The target was a DUF4391 domain-containing protein from Coriobacteriales: MLGLPATTEVDRRLPKEAFYRHMEVDAATRRDLTGGVAAITVANSIKPVTTNIADGKTVHEILVLRIDPKGERVPERAVRLVSRATPNKAVIVDGGSGDIAICEEGRLLGARDVERLALNGFDLDMVWDSMLAQVALGEFDGHNVWARIDRREKIDGLRAEVSALDIKARKERQIVRKNELFAQMKKKQAELRRLEEE

The starting binder was a nanobody (VHH): QVQLVETGGGLVQPGGSLRLSCTASGFTVRHYSMHWVRQAPGKGLEWLSGIIGPEGTTFYADSVKGRFTISRDNAKNTLYLQMNSLQPDDTAVYFCAKSLMRYDAETADYWGQGTQVTVSS

The predicted pose of the binder on its target:
Amino acid sequence: MLGLPATTEVDRRLPKEAFYRHMEVDAATRRDLTGGVAAITVANSIKPVTTNIADGKTVHEILVLRIDPKGERVPERAVRLVSRATPNKAVIVDGGSGDIAICEEGRLLGARDVERLALNGFDLDMVWDSMLAQVALGEFDGHNVWARIDRREKIDGLRAEVSALDIKARKERQIVRKNELFAQMKKKQAELRRLEEE
Amino acid sequence: QVQLVETGGGLVQPGGSLRLSCTASGFTVRHYSMHWVRQAPGKGLEWLSGIIGPEGTTFYADSVKGRFTISRDNAKNTLYLQMNSLQPDDTAVYFCAKSLMRYDAETADYWGQGTQVTVSS
Repeated sequence: MLGLPATTEVDRRLPKEAFYRHMEVDAATRRDLTGGVAAITVANSIKPVTTNIADGKTVHEILVLRIDPKGERVPERAVRLVSRATPNKAVIVDGGSGDIAICEEGRLLGARDVERLALNGFDLDMVWDSMLAQVALGEFDGHNVWARIDRREKIDGLRAEVSALDIKARKERQIVRKNELFAQMKKKQAELRRLEEE
Repeated sequence: QVQLVETGGGLVQPGGSLRLSCTASGFTVRHYSMHWVRQAPGKGLEWLSGIIGPEGTTFYADSVKGRFTISRDNAKNTLYLQMNSLQPDDTAVYFCAKSLMRYDAETADYWGQGTQVTVSS
């Protein structure tokens, strides 16, 4: 899957009940798993013996897991649960849409239209940082990946705020209030431009 | 290379005790769900016990609860099964297993070769 080497292929189905037999799972997550997920498959295992990539200090195995949804999309709670159940690192693929998700440090990172992930790095720590960059940033370089992800999220957040303020300002009938919204929007636009120039 | 090697089996009298060891190489036992399973002559596999995750939470089948104790030594990368009050129906080949996931014995990806335990007077 994802253009990974054939030596990493596992292709083993997991029973859904395994996840709630031994884990604490709230009622909403259990409902989403039973009602929203058709199958869970370990597609690939990325580790030293399957890739000839050196072991990491913290990253020892990256599993690629395909979740086949019953509906149009895999429920977010299912992605989070399966990621928690993975011994080290997990890359989740939606078997319907082909979208990729990584749940890391409570954050959900995702990518659309990514057909391949490169194994970029001299050890698995570097490979994982590169995978985070590929999924969250569309970039192969994993250096300082979390700082770069944080900056991208701040930029995306400012873009969303500017768009929301523009919509509100265009609908506002009172001139004083309309001008206040445009002033707020322009402050956010200036901050956005400074971040984009870094 | 992933490898699991069981030792400590043998012949024991009813009421006796044995301690099984499973030495792992090629992975770190702390990061995986580790289990003991047995196969009695002419029977299927029976799950006995698991030790799960970095926290080391333990689980037991009702048939062995109170008699068997699973443990691990993370520094030696070794899993143990202390078996007390052994009876003839505990006679089996005992296997350790590593699961693919943190919490599931049903998806074991590596098994040891097993060690024979025989309980006979």

The site joined two stretches of the target, R12 to M23 and R84 to P87, with E61 and L65 also taking part. The nanobody's CDR3 loop covered most of it, helped by Y32 in CDR1 and I52 in CDR2. Numbering runs sequentially along each chain, without an antibody scheme. All structures and effects on binding were computed, and none was measured. Each variant was built on and compared with the working design, the best up to that point.

R102V+E106Y, both in CDR3, was disfavored by the calculation. R102 had hydrogen-bonded to the target backbone at R84, A85, T86 and P87, while E106 formed a salt bridge with target R21. Valine lacks arginine's reach and tyrosine lacks glutamate's charge, so either could have been responsible, but the variant could not be placed reliably.

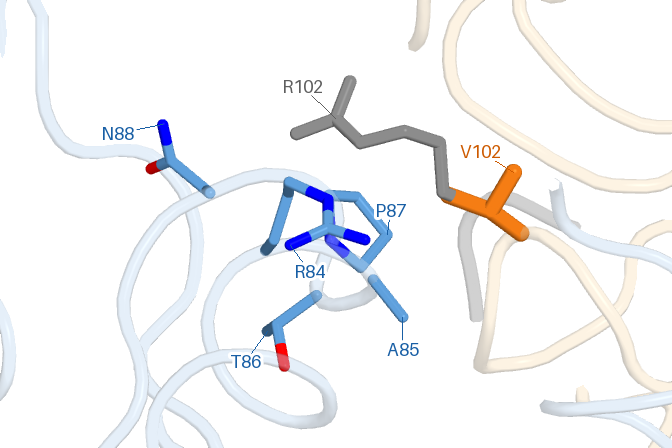
R102V is shown near target R84, A85, T86, P87 and N88, with the old side chain gray, the new one orange and target residues blue. In every panel, a dashed line is a polar contact in that particular model; the text goes by what most predictions agree on, which may be fewer bonds.

With Y103R+Y110W in CDR3, predicted affinity decreased sharply. Y103 had rested against target H22, M23 and A85, whereas Y110 only grazed target K47. No dependable structure emerged, though a charged side chain plausibly suited that largely nonpolar patch less than a ring did.

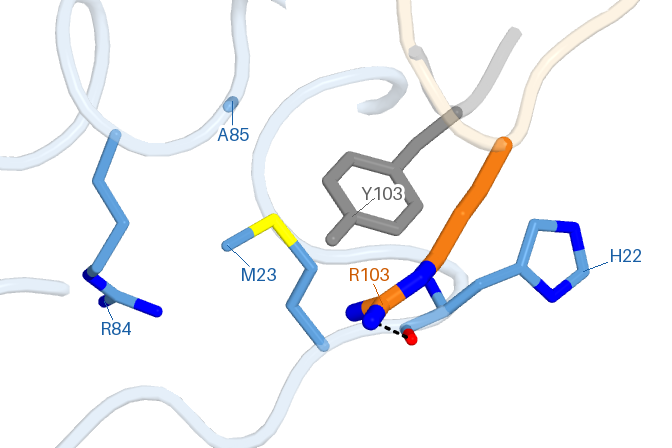
Y103R is shown with target H22, M23, R84 and A85.

Y32P+Y110D was expected to be a much weaker binder. Y32 had hydrogen-bonded to target E61 and leaned on target P87. Proline cannot supply that bond and may have distorted CDR1, although the pose was uncertain and the aspartate may have contributed.

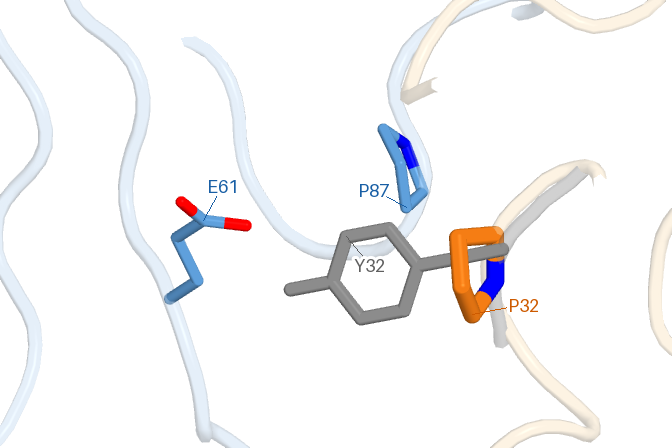
Y32P is laid onto the earlier design's pose beside target E61 and P87.

The calculation disfavored L100Q+D104F in CDR3. L100 had lightly brushed target V10, V42, L63 and P87, and D104 lay against target A18. Polar glutamine may have fitted those nonpolar neighbors poorly, or phenylalanine may have been too bulky; the modelled complex was too uncertain to tell.

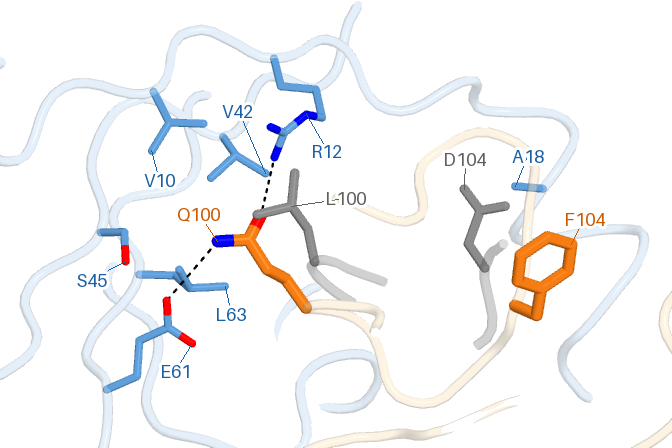
L100Q+D104F is shown among target V10, R12, A18, V42, S45, E61 and L63.

For L100I+R102V, predicted affinity decreased. Isoleucine kept position 100 hydrophobic, while valine again removed the side chain that reached the target backbone. That made R102V the likelier cause, without a trustworthy pose to confirm it.

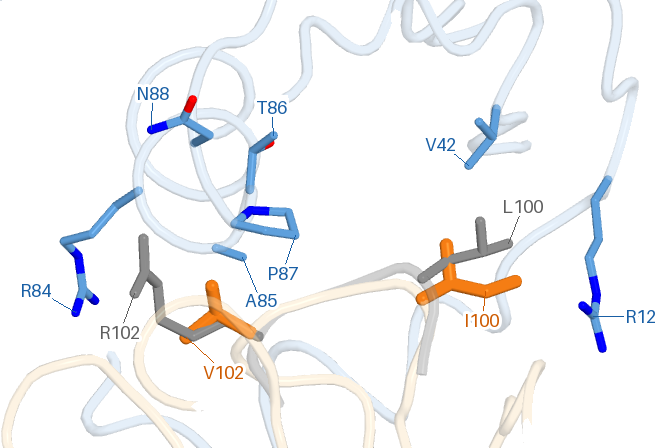
L100I+R102V is shown with target R12, V42 and R84 through N88.

H31E+M101L, in CDR1 and CDR3, was strongly favored and became the working design. E31 just brushed target P87, as histidine had. M101 had contacted target L14, F19, L65, A85 and T86, of which the shorter leucine kept only F19. Elsewhere, Y32 switched its hydrogen bond from target E61 to N88, Y110 gained one to target K47, and R102 lost those to the target backbone at T86 and P87. Leucine may have let the loops settle differently, but the contacts did not readily explain so large a gain, and neither substitution was tested alone.

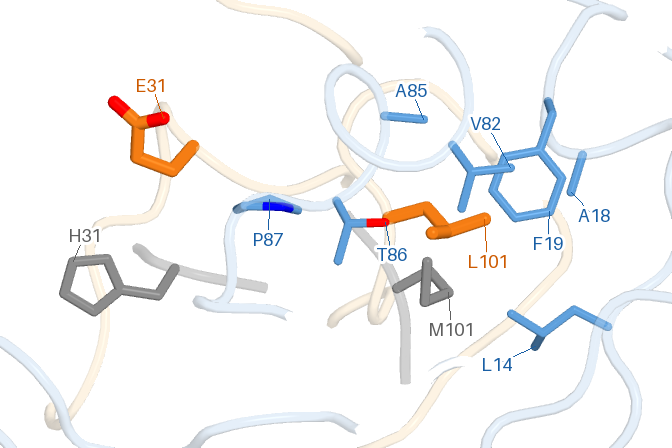
H31E+M101L is shown with target L14, A18, F19, V82, A85, T86 and P87.

R102M+T107L, in CDR3, was strongly disfavored by the calculation. R102 had still bonded to the target backbone at R84 and A85 and lain against A85 and P87, while T107 only skimmed target R12. The new contacts were unresolved, but methionine offers length without arginine's hydrogen-bond donors, suggesting that length was not enough.

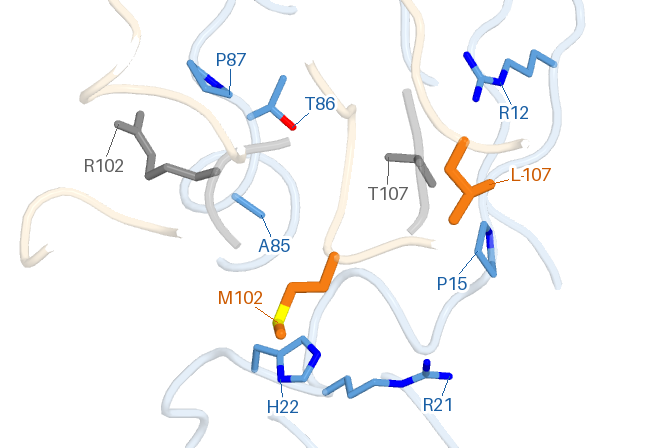
R102M+T107L is laid onto the earlier design's pose near target R12, P15, R21, H22, A85, T86 and P87.

F59L+E106D increased predicted affinity, and both substitutions were carried forward. In CDR2, L59 met target H22 just as phenylalanine had, and D106 kept the salt bridge to target R21. Neighboring T107 gained contact with target L14, so the shorter acid may have drawn CDR3 closer, though the credit could not be divided.

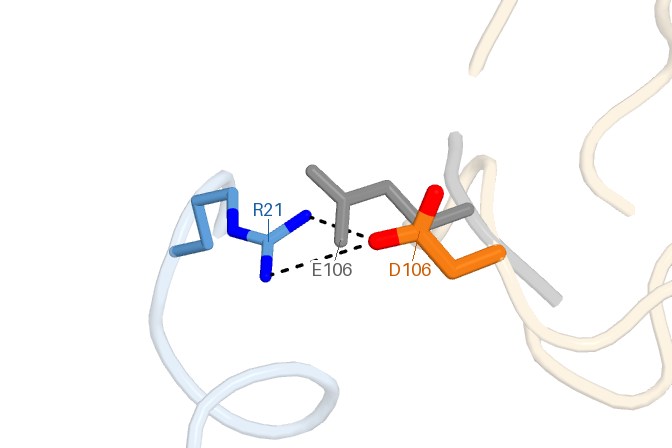
E106D is shown beside target R21.

I52A+D106E was expected to be a weaker binder. Trimming I52 to alanine removed its steady contact with target H22, and E106 only grazed target R12 and R21. Glutamate had formed the salt bridge in earlier designs, so its extra length alone was unlikely to explain the loss.

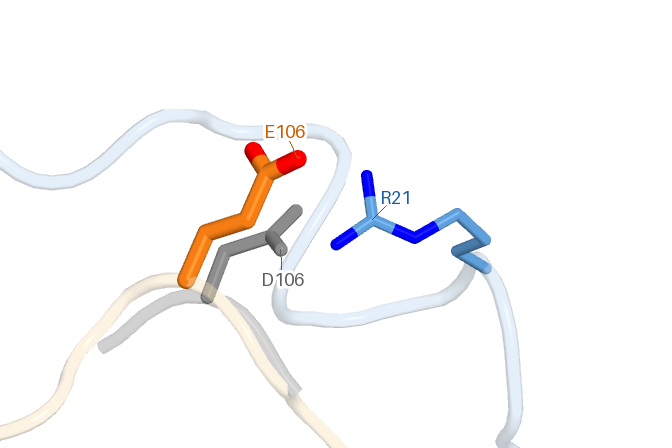
D106E is shown beside target R21.

E31K+L59F was disfavored by the calculation. Position 31 still brushed target P87 and position 59 still rested on target H22, so the contacts offered no explanation. Either the charge reversal or the larger ring could have mattered.

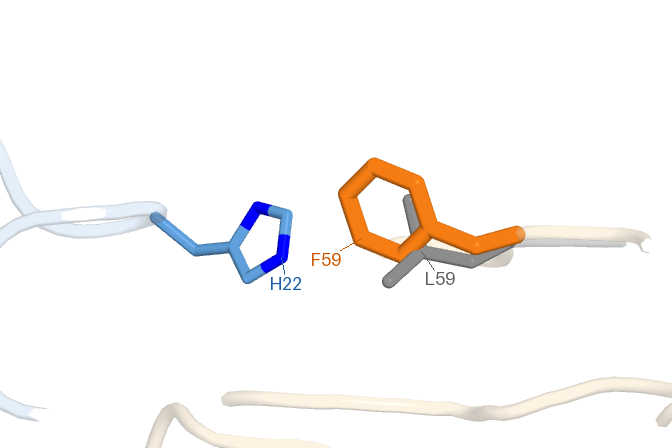
L59F is shown beside target H22.

Predicted affinity decreased steeply with Y32H+R102I. Y32 had lain against target P87 and hydrogen-bonded to N88, by the stretch of backbone that R102 held. Shortening both side chains probably loosened this part of the interface, and no convincing pose was found.

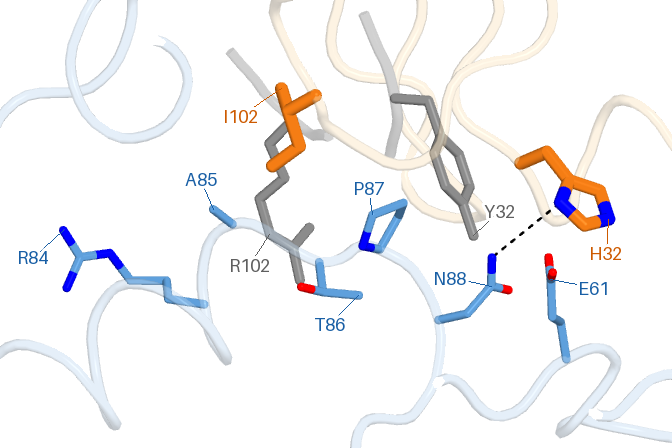
Y32H+R102I is shown with target E61 and R84 through N88.

R102G+D106P was expected to be a far weaker binder. It removed both the arginine reaching target R84 and the acid paired with target R21. Flexible glycine and rigid proline could also have reshaped CDR3, whose placement became uncertain.

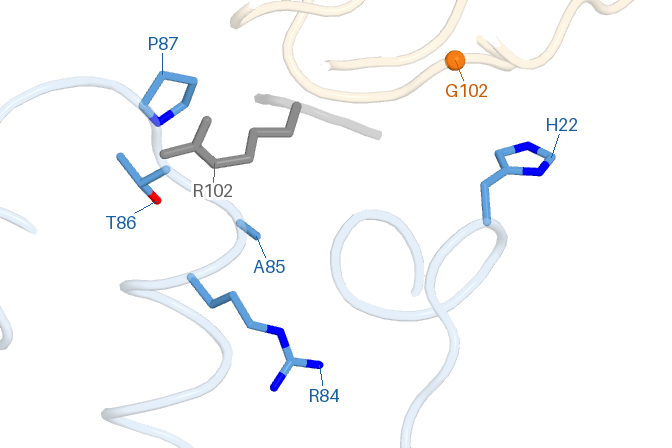
R102G is laid onto the earlier design's pose near target H22 and R84 through P87.

The calculation strongly disfavored R102Y+Y110F. Tyrosine cannot reproduce the charged tip that arginine presented to the target backbone, and phenylalanine lacks the hydroxyl that presumably bonded to target K47. With no reliable structure, both losses remained plausible causes.

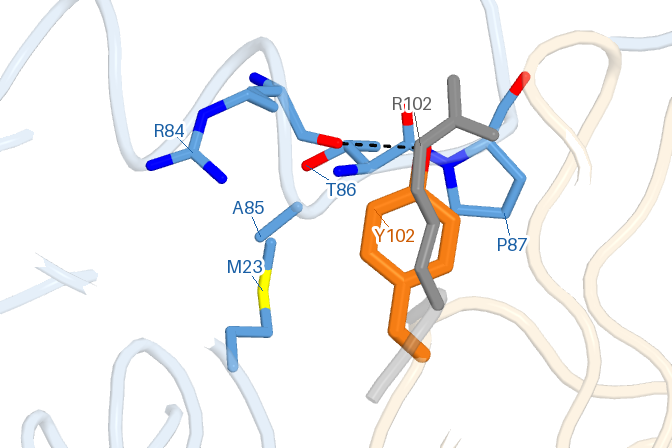
R102Y is shown with target M23 and R84 through P87.

L100M+Y103P brought a large decrease in predicted affinity. In the working design, L100 nestled against target L14 and L63, and Y103 against target H22 and M23. Methionine remained hydrophobic, whereas proline removed a ring and constrained the backbone, making it the stronger suspect in a complex that could not be modelled with confidence.

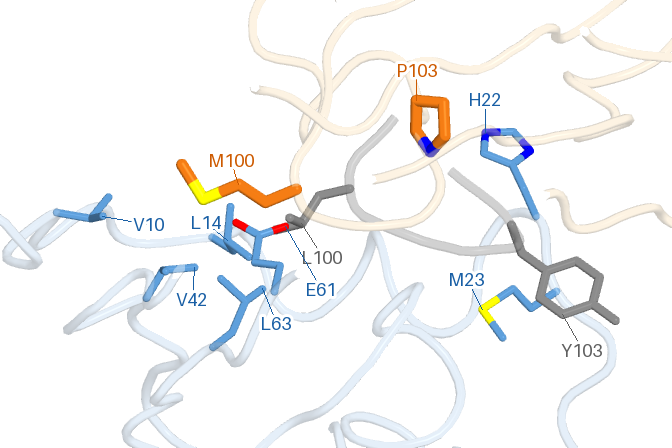
L100M+Y103P is shown among target V10, L14, H22, M23, V42, E61 and L63.

S33G+L100I, in CDR1 and CDR3, was expected to be a stronger binder and became the working design. Neither serine nor glycine at 33 made lasting contact with the target. Position 100 traded target L14 and L63 for R12, T107 gained target P15, and Y103 left target H22. Branched isoleucine or the room freed by glycine may have adjusted the loop. The result also supported blaming valine for the earlier L100I+R102V outcome.

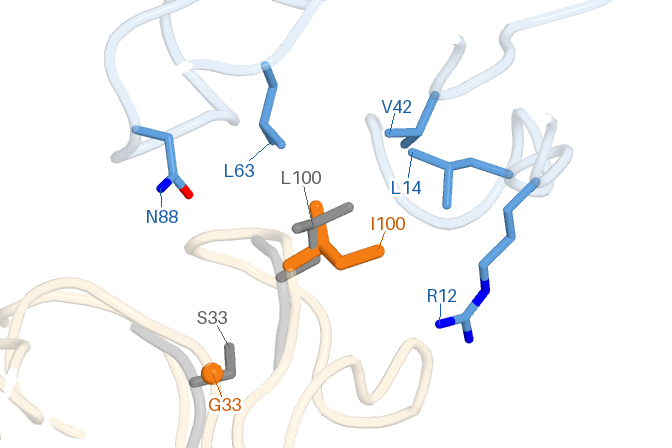
S33G+L100I is shown with target R12, L14, V42, L63 and N88.

K98D+Y103H, in CDR3, was strongly disfavored by the calculation. K98 had only skimmed target N88, while Y103 rested on target M23. The smaller, more polar histidine may have covered that methionine poorly, or the charge reversal may have disturbed the loop's base; the pose was too doubtful to decide.

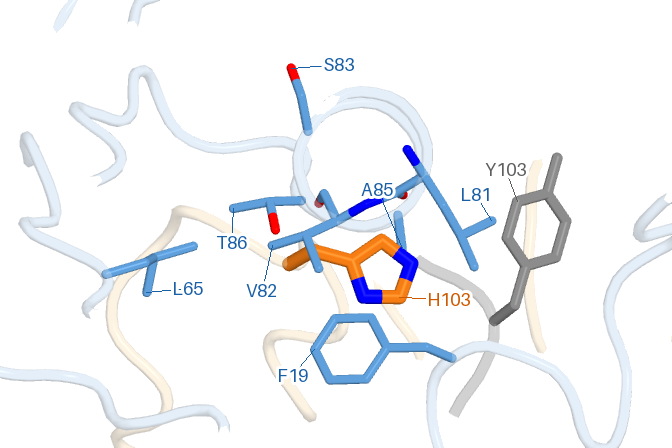
Y103H is laid onto the earlier design's pose near target F19, L65, L81, V82, S83, A85 and T86.

With L59F+R102Y, predicted affinity decreased greatly. The variant had no dependable pose, but phenylalanine had sat against target H22 in earlier designs. Losing arginine's hold on the target backbone was therefore the more likely main cause.

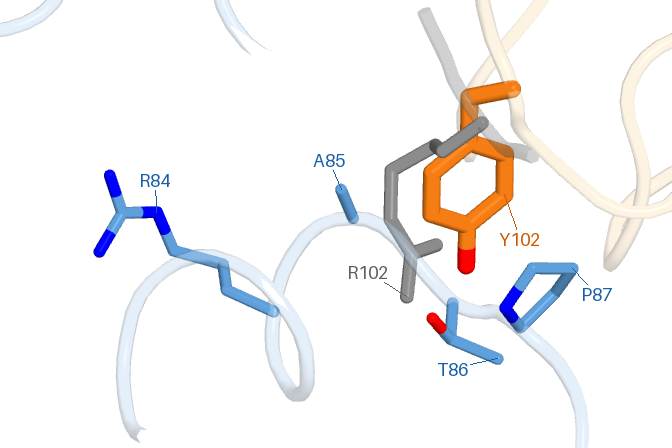
R102Y is shown with target R84, A85, T86 and P87.

The best design overall carried H31E+S33G+F59L+L100I+M101L+E106D. Its interface was modelled with confidence, and it was expected to be a much stronger binder than the start.

Its sequence was: QVQLVETGGGLVQPGGSLRLSCTASGFTVREYGMHWVRQAPGKGLEWLSGIIGPEGTTLYADSVKGRFTISRDNAKNTLYLQMNSLQPDDTAVYFCAKSILRYDADTADYWGQGTQVTVSS

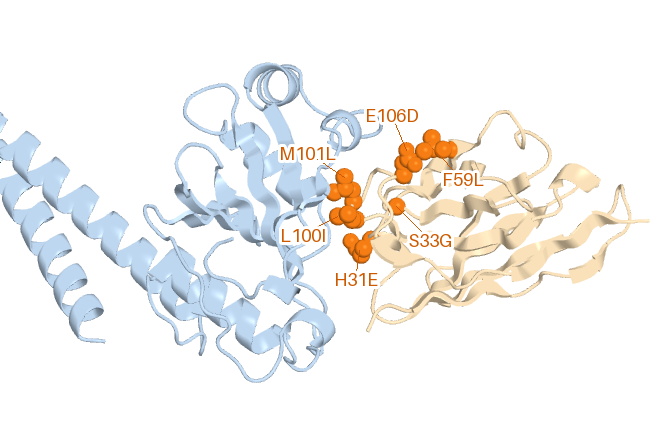
The whole final complex is shown with the target pale blue, the binder pale orange and side chains that differ from the start as orange spheres.

Against this target, the predictions favored an interface carried by CDR3. The most consistent preference was for arginine at binder position 102, hydrogen-bonding to the target backbone around R84 and A85. Tyrosines accompanied it: Y103 on target M23, Y32 at target P87 and N88, and Y110 bonded to target K47.

Aliphatic side chains supplied much of the remaining contact, with I100 on target R12, L101 on target A18 and F19, and I52 and L59 on target H22. Binder D104 met target A18, T107 covered target L14 and P15, and the A108 backbone bonded to target R12. The favored designs also brought in acids at binder positions 31 and 106 and glycine at 33, although none made a firm contact in the final model. Binder D109 remained near the like charge of target E61, a possible repulsion that went untested.

The predictions argued against replacing R102 or Y103, putting proline in the contacting loops, and trimming or adding polarity to the hydrophobic contacts. Because substitutions always came in pairs, each of these preferences is an inference, firmest where several variants agreed.